Design review of a nanobody against bacterial phosphopantetheine adenylyltransferase

The target was phosphopantetheine adenylyltransferase, a bacterial enzyme of coenzyme A biosynthesis. The site ran from a helix, through the loop that follows it, onto the edge of a beta sheet near the amino terminus. The binder was a nanobody of 114 residues, numbered here sequentially rather than by an antibody scheme. All structures were modeled, so every effect on binding is a prediction and not a measurement.

Target sequence: MKVLFPGSFDPFTEGHSNIVCRALRLFDSVVVAVGENSDKDCLFPASEREEQISRRYAGEPRVSVVRYSDMTVDCCRRNGCGAIVRGVRNARDLEYEQTVAAVNHRLAPEIDTLLFPADPALRDVSSTLERERLLHAANPGR

Starting nanobody: DVQLQESGGGLVQAGGSLRLSCAASGSILSLNQIGWWRQAPGKEREFVARINNSGSIILADSVKGRFTISIDSAENTLALQMNRLKPEDTAVYYCFANKNRVYWGQGTQVTVSS

Backbone model:
Amino acid sequence: MKVLFPGSFDPFTEGHSNIVCRALRLFDSVVVAVGENSDKDCLFPASEREEQISRRYAGEPRVSVVRYSDMTVDCCRRNGCGAIVRGVRNARDLEYEQTVAAVNHRLAPEIDTLLFPADPALRDVSSTLERERLLHAANPGR
Amino acid sequence: DVQLQESGGGLVQAGGSLRLSCAASGSILSLNQIGWWRQAPGKEREFVARINNSGSIILADSVKGRFTISIDSAENTLALQMNRLKPEDTAVYYCFANKNRVYWGQGTQVTVSS
Repeated sequence: MKVLFPGSFDPFTEGHSNIVCRALRLFDSVVVAVGENSDKDCLFPASEREEQISRRYAGEPRVSVVRYSDMTVDCCRRNGCGAIVRGVRNARDLEYEQTVAAVNHRLAPEIDTLLFPADPALRDVSSTLERERLLHAANPGR
Repeated sequence: DVQLQESGGGLVQAGGSLRLSCAASGSILSLNQIGWWRQAPGKEREFVARINNSGSIILADSVKGRFTISIDSAENTLALQMNRLKPEDTAVYYCFANKNRVYWGQGTQVTVSS
């Protein structure tokens, strides 16, 4: 089965690559789908985000990268994906992803969403680094 | 299932050109990606070039500026134009496609003589 991994990917992170790796252990191929609807809020245009991810996976024929601007379930159908995969880092992410998954399932009952709990080591390291950066930014020269 | 058949391989002198073709059994435009990998004797198979279904092209650094990849939708074929060939381009060239899974062609031999 082929699965869709949709997101803004601004940028594509180690956490995202972990999800792709785990999906490839369970499924035959992954379509990484870069959302164009969020371009106004992103550092880079969707075409640049797509190219970055494509270069990362140039040596992995089971991963393909697309851009999309319609509904995620339409992208899923167009690309022949039977499921959507997403990562969740915390309870807030889980609540959001459950809501989105319910809407998508209503629109396309043949498409399920699979949620992968984030690797705690990746989450813990990121929180520590971000907190440290914020402390340095708040007190420069103290 | 996707069937892929390469053609156009052969022997060519260094500095020469060669055009590979890959015929697909289904519509190339319906694929998530299609492209070329190559394998030199005693080496691992390596990526050469690909096109995804949005038309975005990726080339390996070793072939940029020398190789061009394209789709002929009327003929339903993938092409690889190889210019300024070097002895290190000698390999079996494989067409690949990603649809519901990855499919590979049988390969075509390219030999570049010094």

On the target, the helix presented Glu50, Ser54 and Arg55, the loop spanned Ala58 to Arg62, and the strand continued from Val63 to Arg67. Met1, Lys2, Asp28, Ser29 and Asn79 lay alongside. The starting nanobody was the initial running best, and each mutant was made from the running best and compared with it.

The first mutant carried Q33F in CDR1, where the binder's Gln33 hydrogen-bonded to the backbone of target Pro61 and Val63 and lay against Ser64. Q33F was predicted to weaken binding greatly. The mutant had no reliable bound pose. A phenyl ring cannot replace an amide's hydrogen bonds, so it probably left that backbone without a partner while adding bulk.

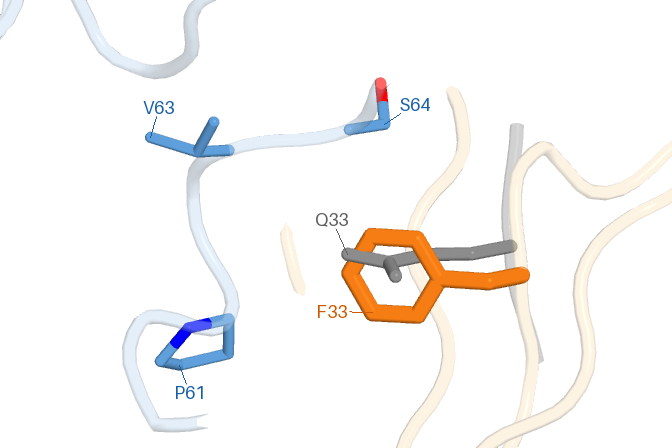
Q33F with target Pro61, Val63 and Ser64, showing the old side chain in gray, the new one in orange and target residues in blue. Here and below, any dashes link polar atoms that lie close in one sampled model; the text follows the consensus of the predictions, so the two can differ.

K99Y changed the binder's Lys99 in CDR3, whose backbone hydrogen-bonded to target Lys2. Predicted affinity turned out about the same, and the mutation was not kept. Tyr99 made the same bond. A main-chain contact can survive a very different side chain, which likely explains the tolerance.

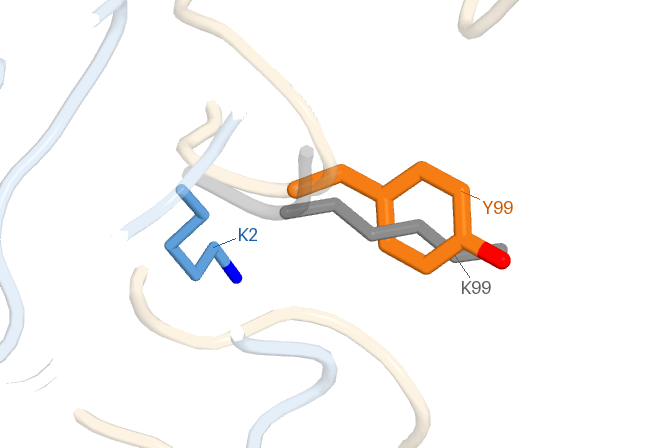
K99Y beside target Lys2.

F96R and N100H were tried together in CDR3. The binder's Phe96 rested on target Pro61, while Asn100 only grazed target Lys2, Asp28 and Ser29. Modeled recognition of the target was far poorer than in the running best, and no dependable pose emerged. Arginine may have been a poor substitute for an aromatic face against proline, especially near the positive charge of target Arg62, but the effects of the two mutations could not be separated.

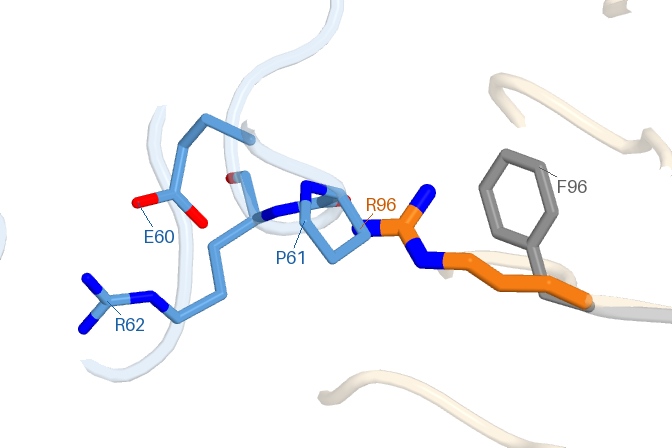
F96R, with the mutant laid onto the earlier design's pose, near target Glu60, Pro61 and Arg62.

N52F replaced the binder's Asn52 in CDR2, which hydrogen-bonded to the backbone of target Val65. Its predicted effect was to reduce binding sharply. The model could not place this mutant with confidence. An exposed strand edge offers backbone groups that suit a small amide, and phenylalanine probably both removed that pairing and crowded the strand.

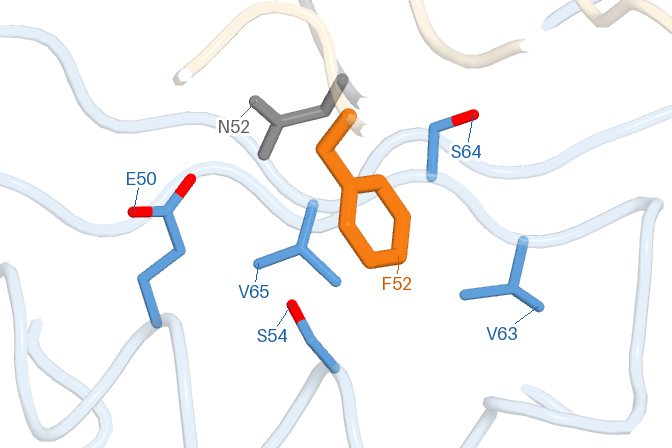
N52F among target Glu50, Ser54, Val63, Ser64 and Val65.

L59M altered the binder's Leu59 in CDR2, which made only a glancing contact with target Arg55. The predicted outcome was essentially no change in affinity, and the starting design stayed the running best. Met59 had no persistent contact with the target, suggesting that this position lay too far out for a conservative swap to matter.

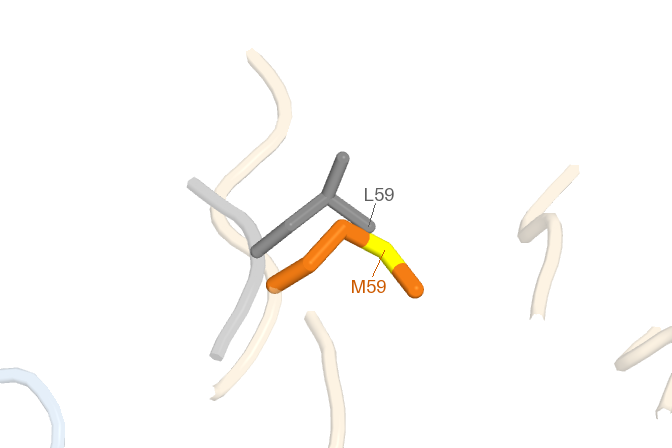
L59M, with no target residue close enough to be drawn.

N100V changed only the binder's Asn100, with its faint contacts to target Lys2, Asp28 and Ser29. The mutation was predicted to leave binding about unchanged and was not carried forward. Val100 brushed Lys2 and Ser29, and elsewhere the binder's Ile58 came to rest against target Arg55. The asparagine's amide apparently contributed little, and a nonpolar side chain of similar size added little in its place.

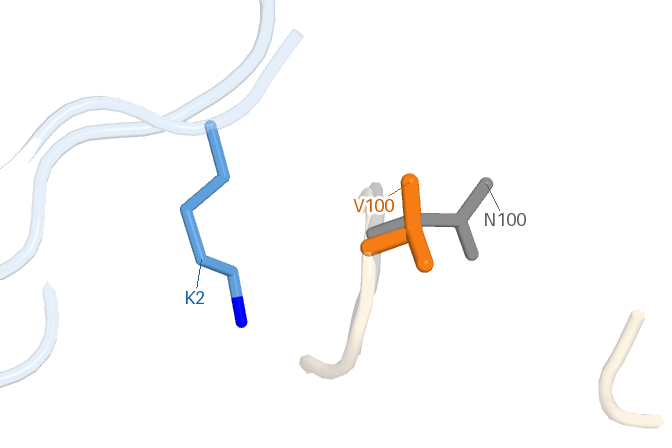
N100V beside target Lys2.

N32Y in CDR1 replaced the binder's Asn32, which hydrogen-bonded to target Lys2 and Asn79. Computed affinity came out much lower, with no trustworthy pose for the complex. Tyrosine can form hydrogen bonds, but its hydroxyl sits at the far end of a rigid ring. It was probably too long to bridge the partners that the short amide had reached.

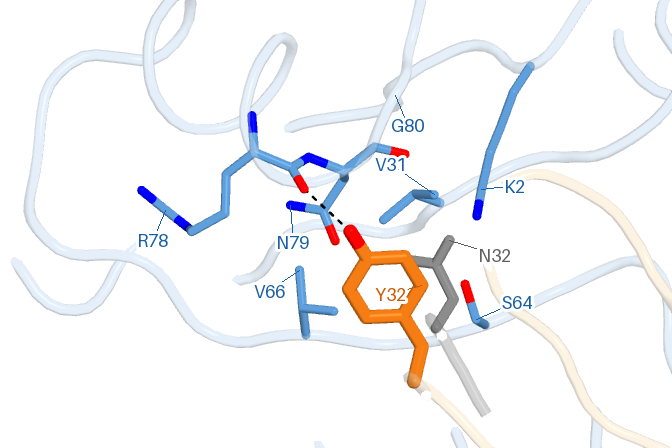
N32Y with nearby target residues, including Lys2, Val31, Ser64, Val66 and Asn79.

Q33V was paired with V102E. The binder's Gln33 bonded to the backbone of target Pro61 and Val63 and touched Ser64, while Val102 in CDR3 lay against target Pro61 and Arg62. Predicted recognition was far poorer than in the running best, and the binding mode became uncertain. Valine, like phenylalanine earlier, could not supply the glutamine's hydrogen bonds. Glutamate might have paired with Arg62, but it also put a charge against the nonpolar proline ring. Either mutation, or both, could have been responsible.

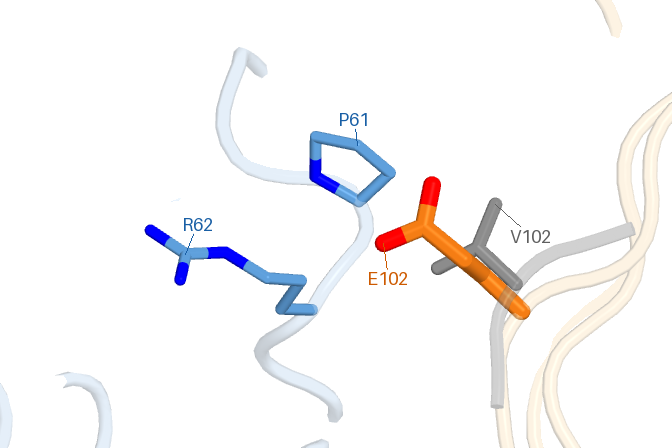
V102E beside target Pro61 and Arg62.

The next mutant combined R50I and F96H. The binder's Arg50 in CDR2 hydrogen-bonded to the backbone of target Ser54, and Phe96 covered target Pro61. The pair was predicted to reduce binding relative to the running best. No convincing pose was found. Isoleucine lacks arginine's reach and hydrogen-bond donors, and histidine offers proline a smaller, more polar ring, so both were plausible contributors.

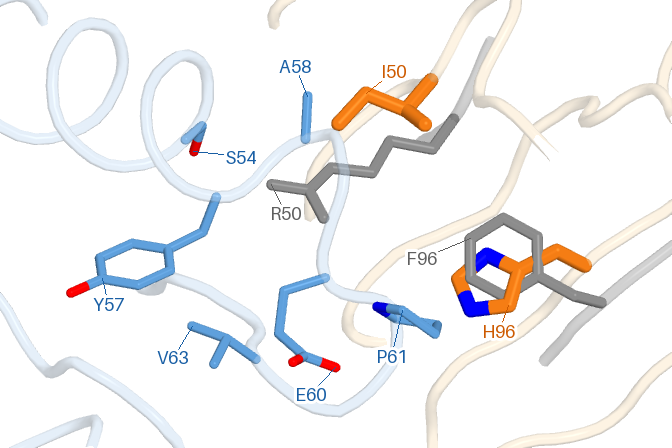
R50I and F96H near target Ser54, Tyr57, Ala58, Glu60, Pro61 and Val63.

S54M and I58L were made together in CDR2. The binder's Ser54 hydrogen-bonded to target Glu50, and its Ile58 leaned on the target's own Ser54. The predicted outcome was a large gain of affinity, and this mutant became the running best. Met54 gave up the bond to Glu50 and lay against target Val66 and Arg67, while Leu58 spread over target Ser54, Arg55 and Ala58. The longer side chain at 54 could reach the strand, and leucine, branching farther from the backbone than isoleucine, may have fitted the helix better. Neither mutation was tested alone, so the credit belonged to the pair.

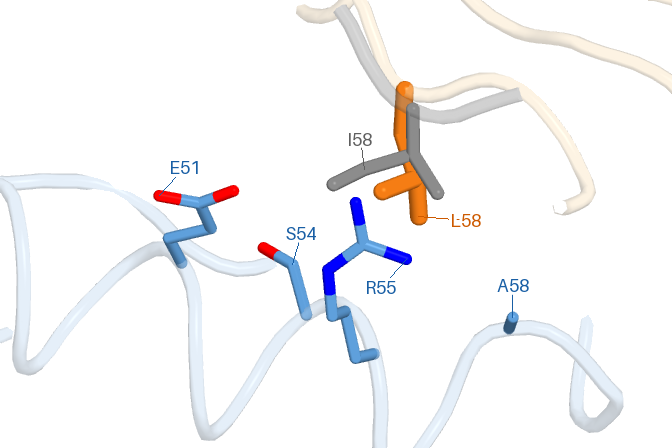
I58L with target Glu51, Ser54, Arg55 and Ala58.

N98L and N100T were then added in CDR3. The binder's Asn98 hydrogen-bonded to the backbone of target Pro61, and Asn100 had only its marginal contacts with target Lys2, Asp28 and Ser29. Together they were predicted to strengthen binding, and both entered the running best. Leu98 lost the hydrogen bond but settled against target Arg62, whose long aliphatic stem can suit a nonpolar neighbor. Thr100 nestled against target Met1 and Asp28, and its backbone hydrogen-bonded to Ser29. CDR3 seemed to sit more snugly, though the share due to each mutation remained unknown.

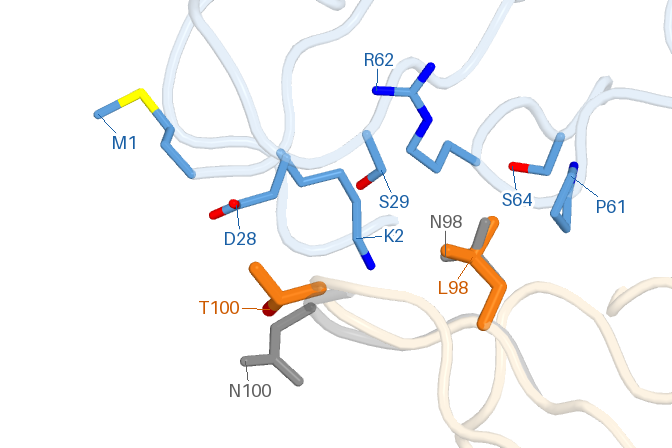
N98L and N100T with target Met1, Lys2, Asp28, Ser29, Pro61, Arg62 and Ser64.

T100K came with V102W. The binder's Thr100 touched target Met1 and Asp28 and bonded through its backbone to Ser29, while Val102 sat against target Pro61 and Arg62. Predicted affinity turned out far lower, and the pair was dropped. The model no longer settled on a credible pose. Lysine brought a long, positive side chain near target Lys2, and tryptophan may have been too large for the space beside the loop, but neither explanation was tested separately.

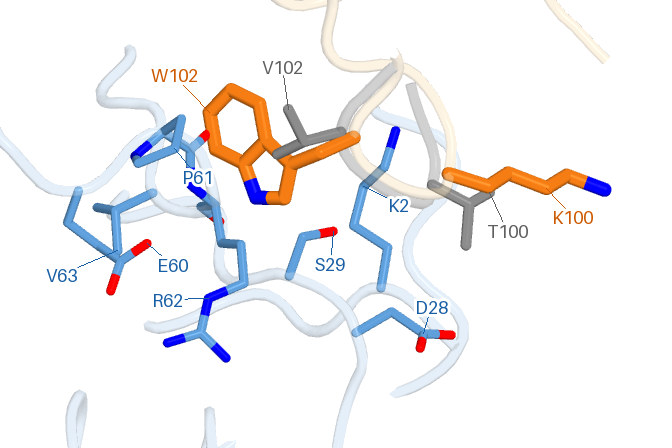
V102W and T100K, with the mutant laid onto the earlier design's pose, near target Lys2, Asp28, Ser29, Pro61 and Arg62.

M54Q revisited the binder's Met54, which lay against target Val66 and Arg67. Modeled recognition improved over the running best, and the mutation was kept. Gln54 still touched Val66 and now hydrogen-bonded to the backbone of Arg67. Target Glu50 also gained a salt bridge with the binder's Arg50 and a hydrogen bond with its Ser56. Glutamine likely suited the strand edge because it combined methionine's reach with a polar tip, and the new bonds around Glu50 may have helped too.

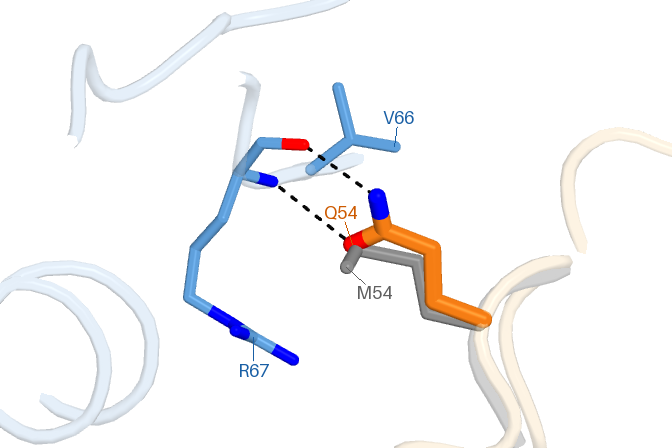
M54Q beside target Val66 and Arg67.

T100F replaced the binder's Thr100, removing the side chain that met target Met1 and Asp28 at a position whose backbone bonded to Ser29. Its computed effect was to reduce binding, so threonine stayed. Phe100 merely skimmed target Lys2, Asp28 and Ser29, and the backbone bond was gone. The ring probably kept CDR3 from approaching closely. Small size did not guarantee a close fit, however, since asparagine and valine had also made only light contact in the starting background.

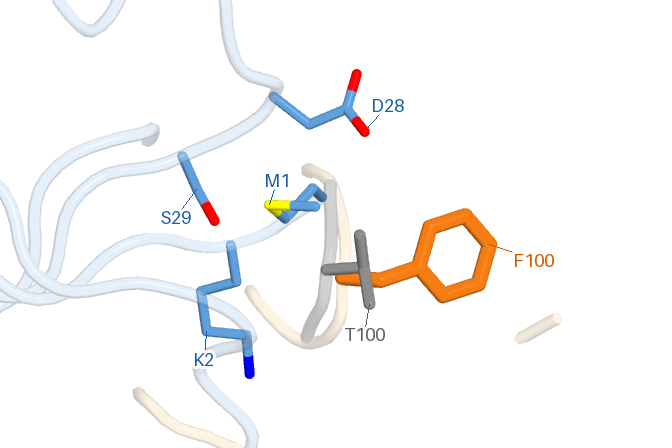
T100F with target Met1, Lys2, Asp28 and Ser29.

R50V and L58F were combined in CDR2. The binder's Arg50 formed the salt bridge with target Glu50 and hydrogen-bonded to target Ser54, while Leu58 covered target Ser54, Arg55 and Ala58. The predicted outcome was a large loss of affinity, and the running best stood. This mutant could not be positioned reliably. Valine could make neither of arginine's polar interactions, and phenylalanine may have fitted the helix poorly, although the pairing left the cause unresolved.

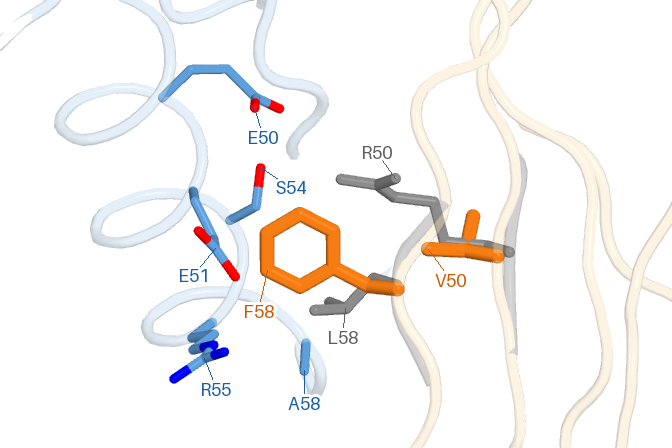
L58F and R50V, with the mutant laid onto the earlier design's pose, near target Glu50, Glu51, Ser54, Arg55 and Ala58.

The best design overall differed from the start by S54Q, I58L, N98L and N100T. It was predicted to bind far better than the starting nanobody, and its interface was modeled with confidence.

Final nanobody: DVQLQESGGGLVQAGGSLRLSCAASGSILSLNQIGWWRQAPGKEREFVARINNQGSILLADSVKGRFTISIDSAENTLALQMNRLKPEDTAVYYCFALKTRVYWGQGTQVTVSS

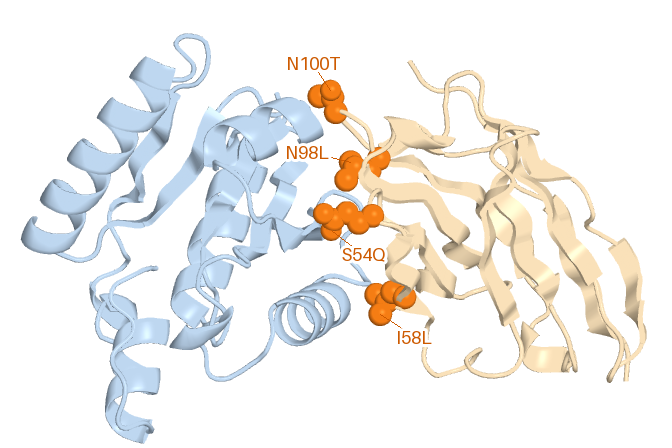
The whole final complex, with the target in pale blue, the binder in pale orange and the side chains that differ from the start as orange spheres.

For this target, the predictions favored amide side chains along the sheet edge. The binder's Gln33, Asn52 and Gln54 each bonded to target backbone, while Asn32 bridged target Lys2 and Asn79. Aromatic replacements at 32, 33 and 52 each brought a large predicted loss on their own. At the helix, the favored arrangement had the binder's Arg50 and Ser56 engaging target Glu50, with Leu58 lying across the helix surface.

Around the target loop from Ala58 to Arg62, the predictions favored a nonpolar cover, supplied by the binder's Phe96, Leu98 and Val102 together with the untested framework residues Trp37 and Phe47. Position 100 did best in designs with a compact threonine, while 59 and 99 tolerated the swaps tried without predicted benefit. The models argued against a bulky ring at 100 and, on the weaker evidence of paired mutations, against losing Arg50, placing polar or charged groups on target Pro61, or enlarging positions 58 and 102.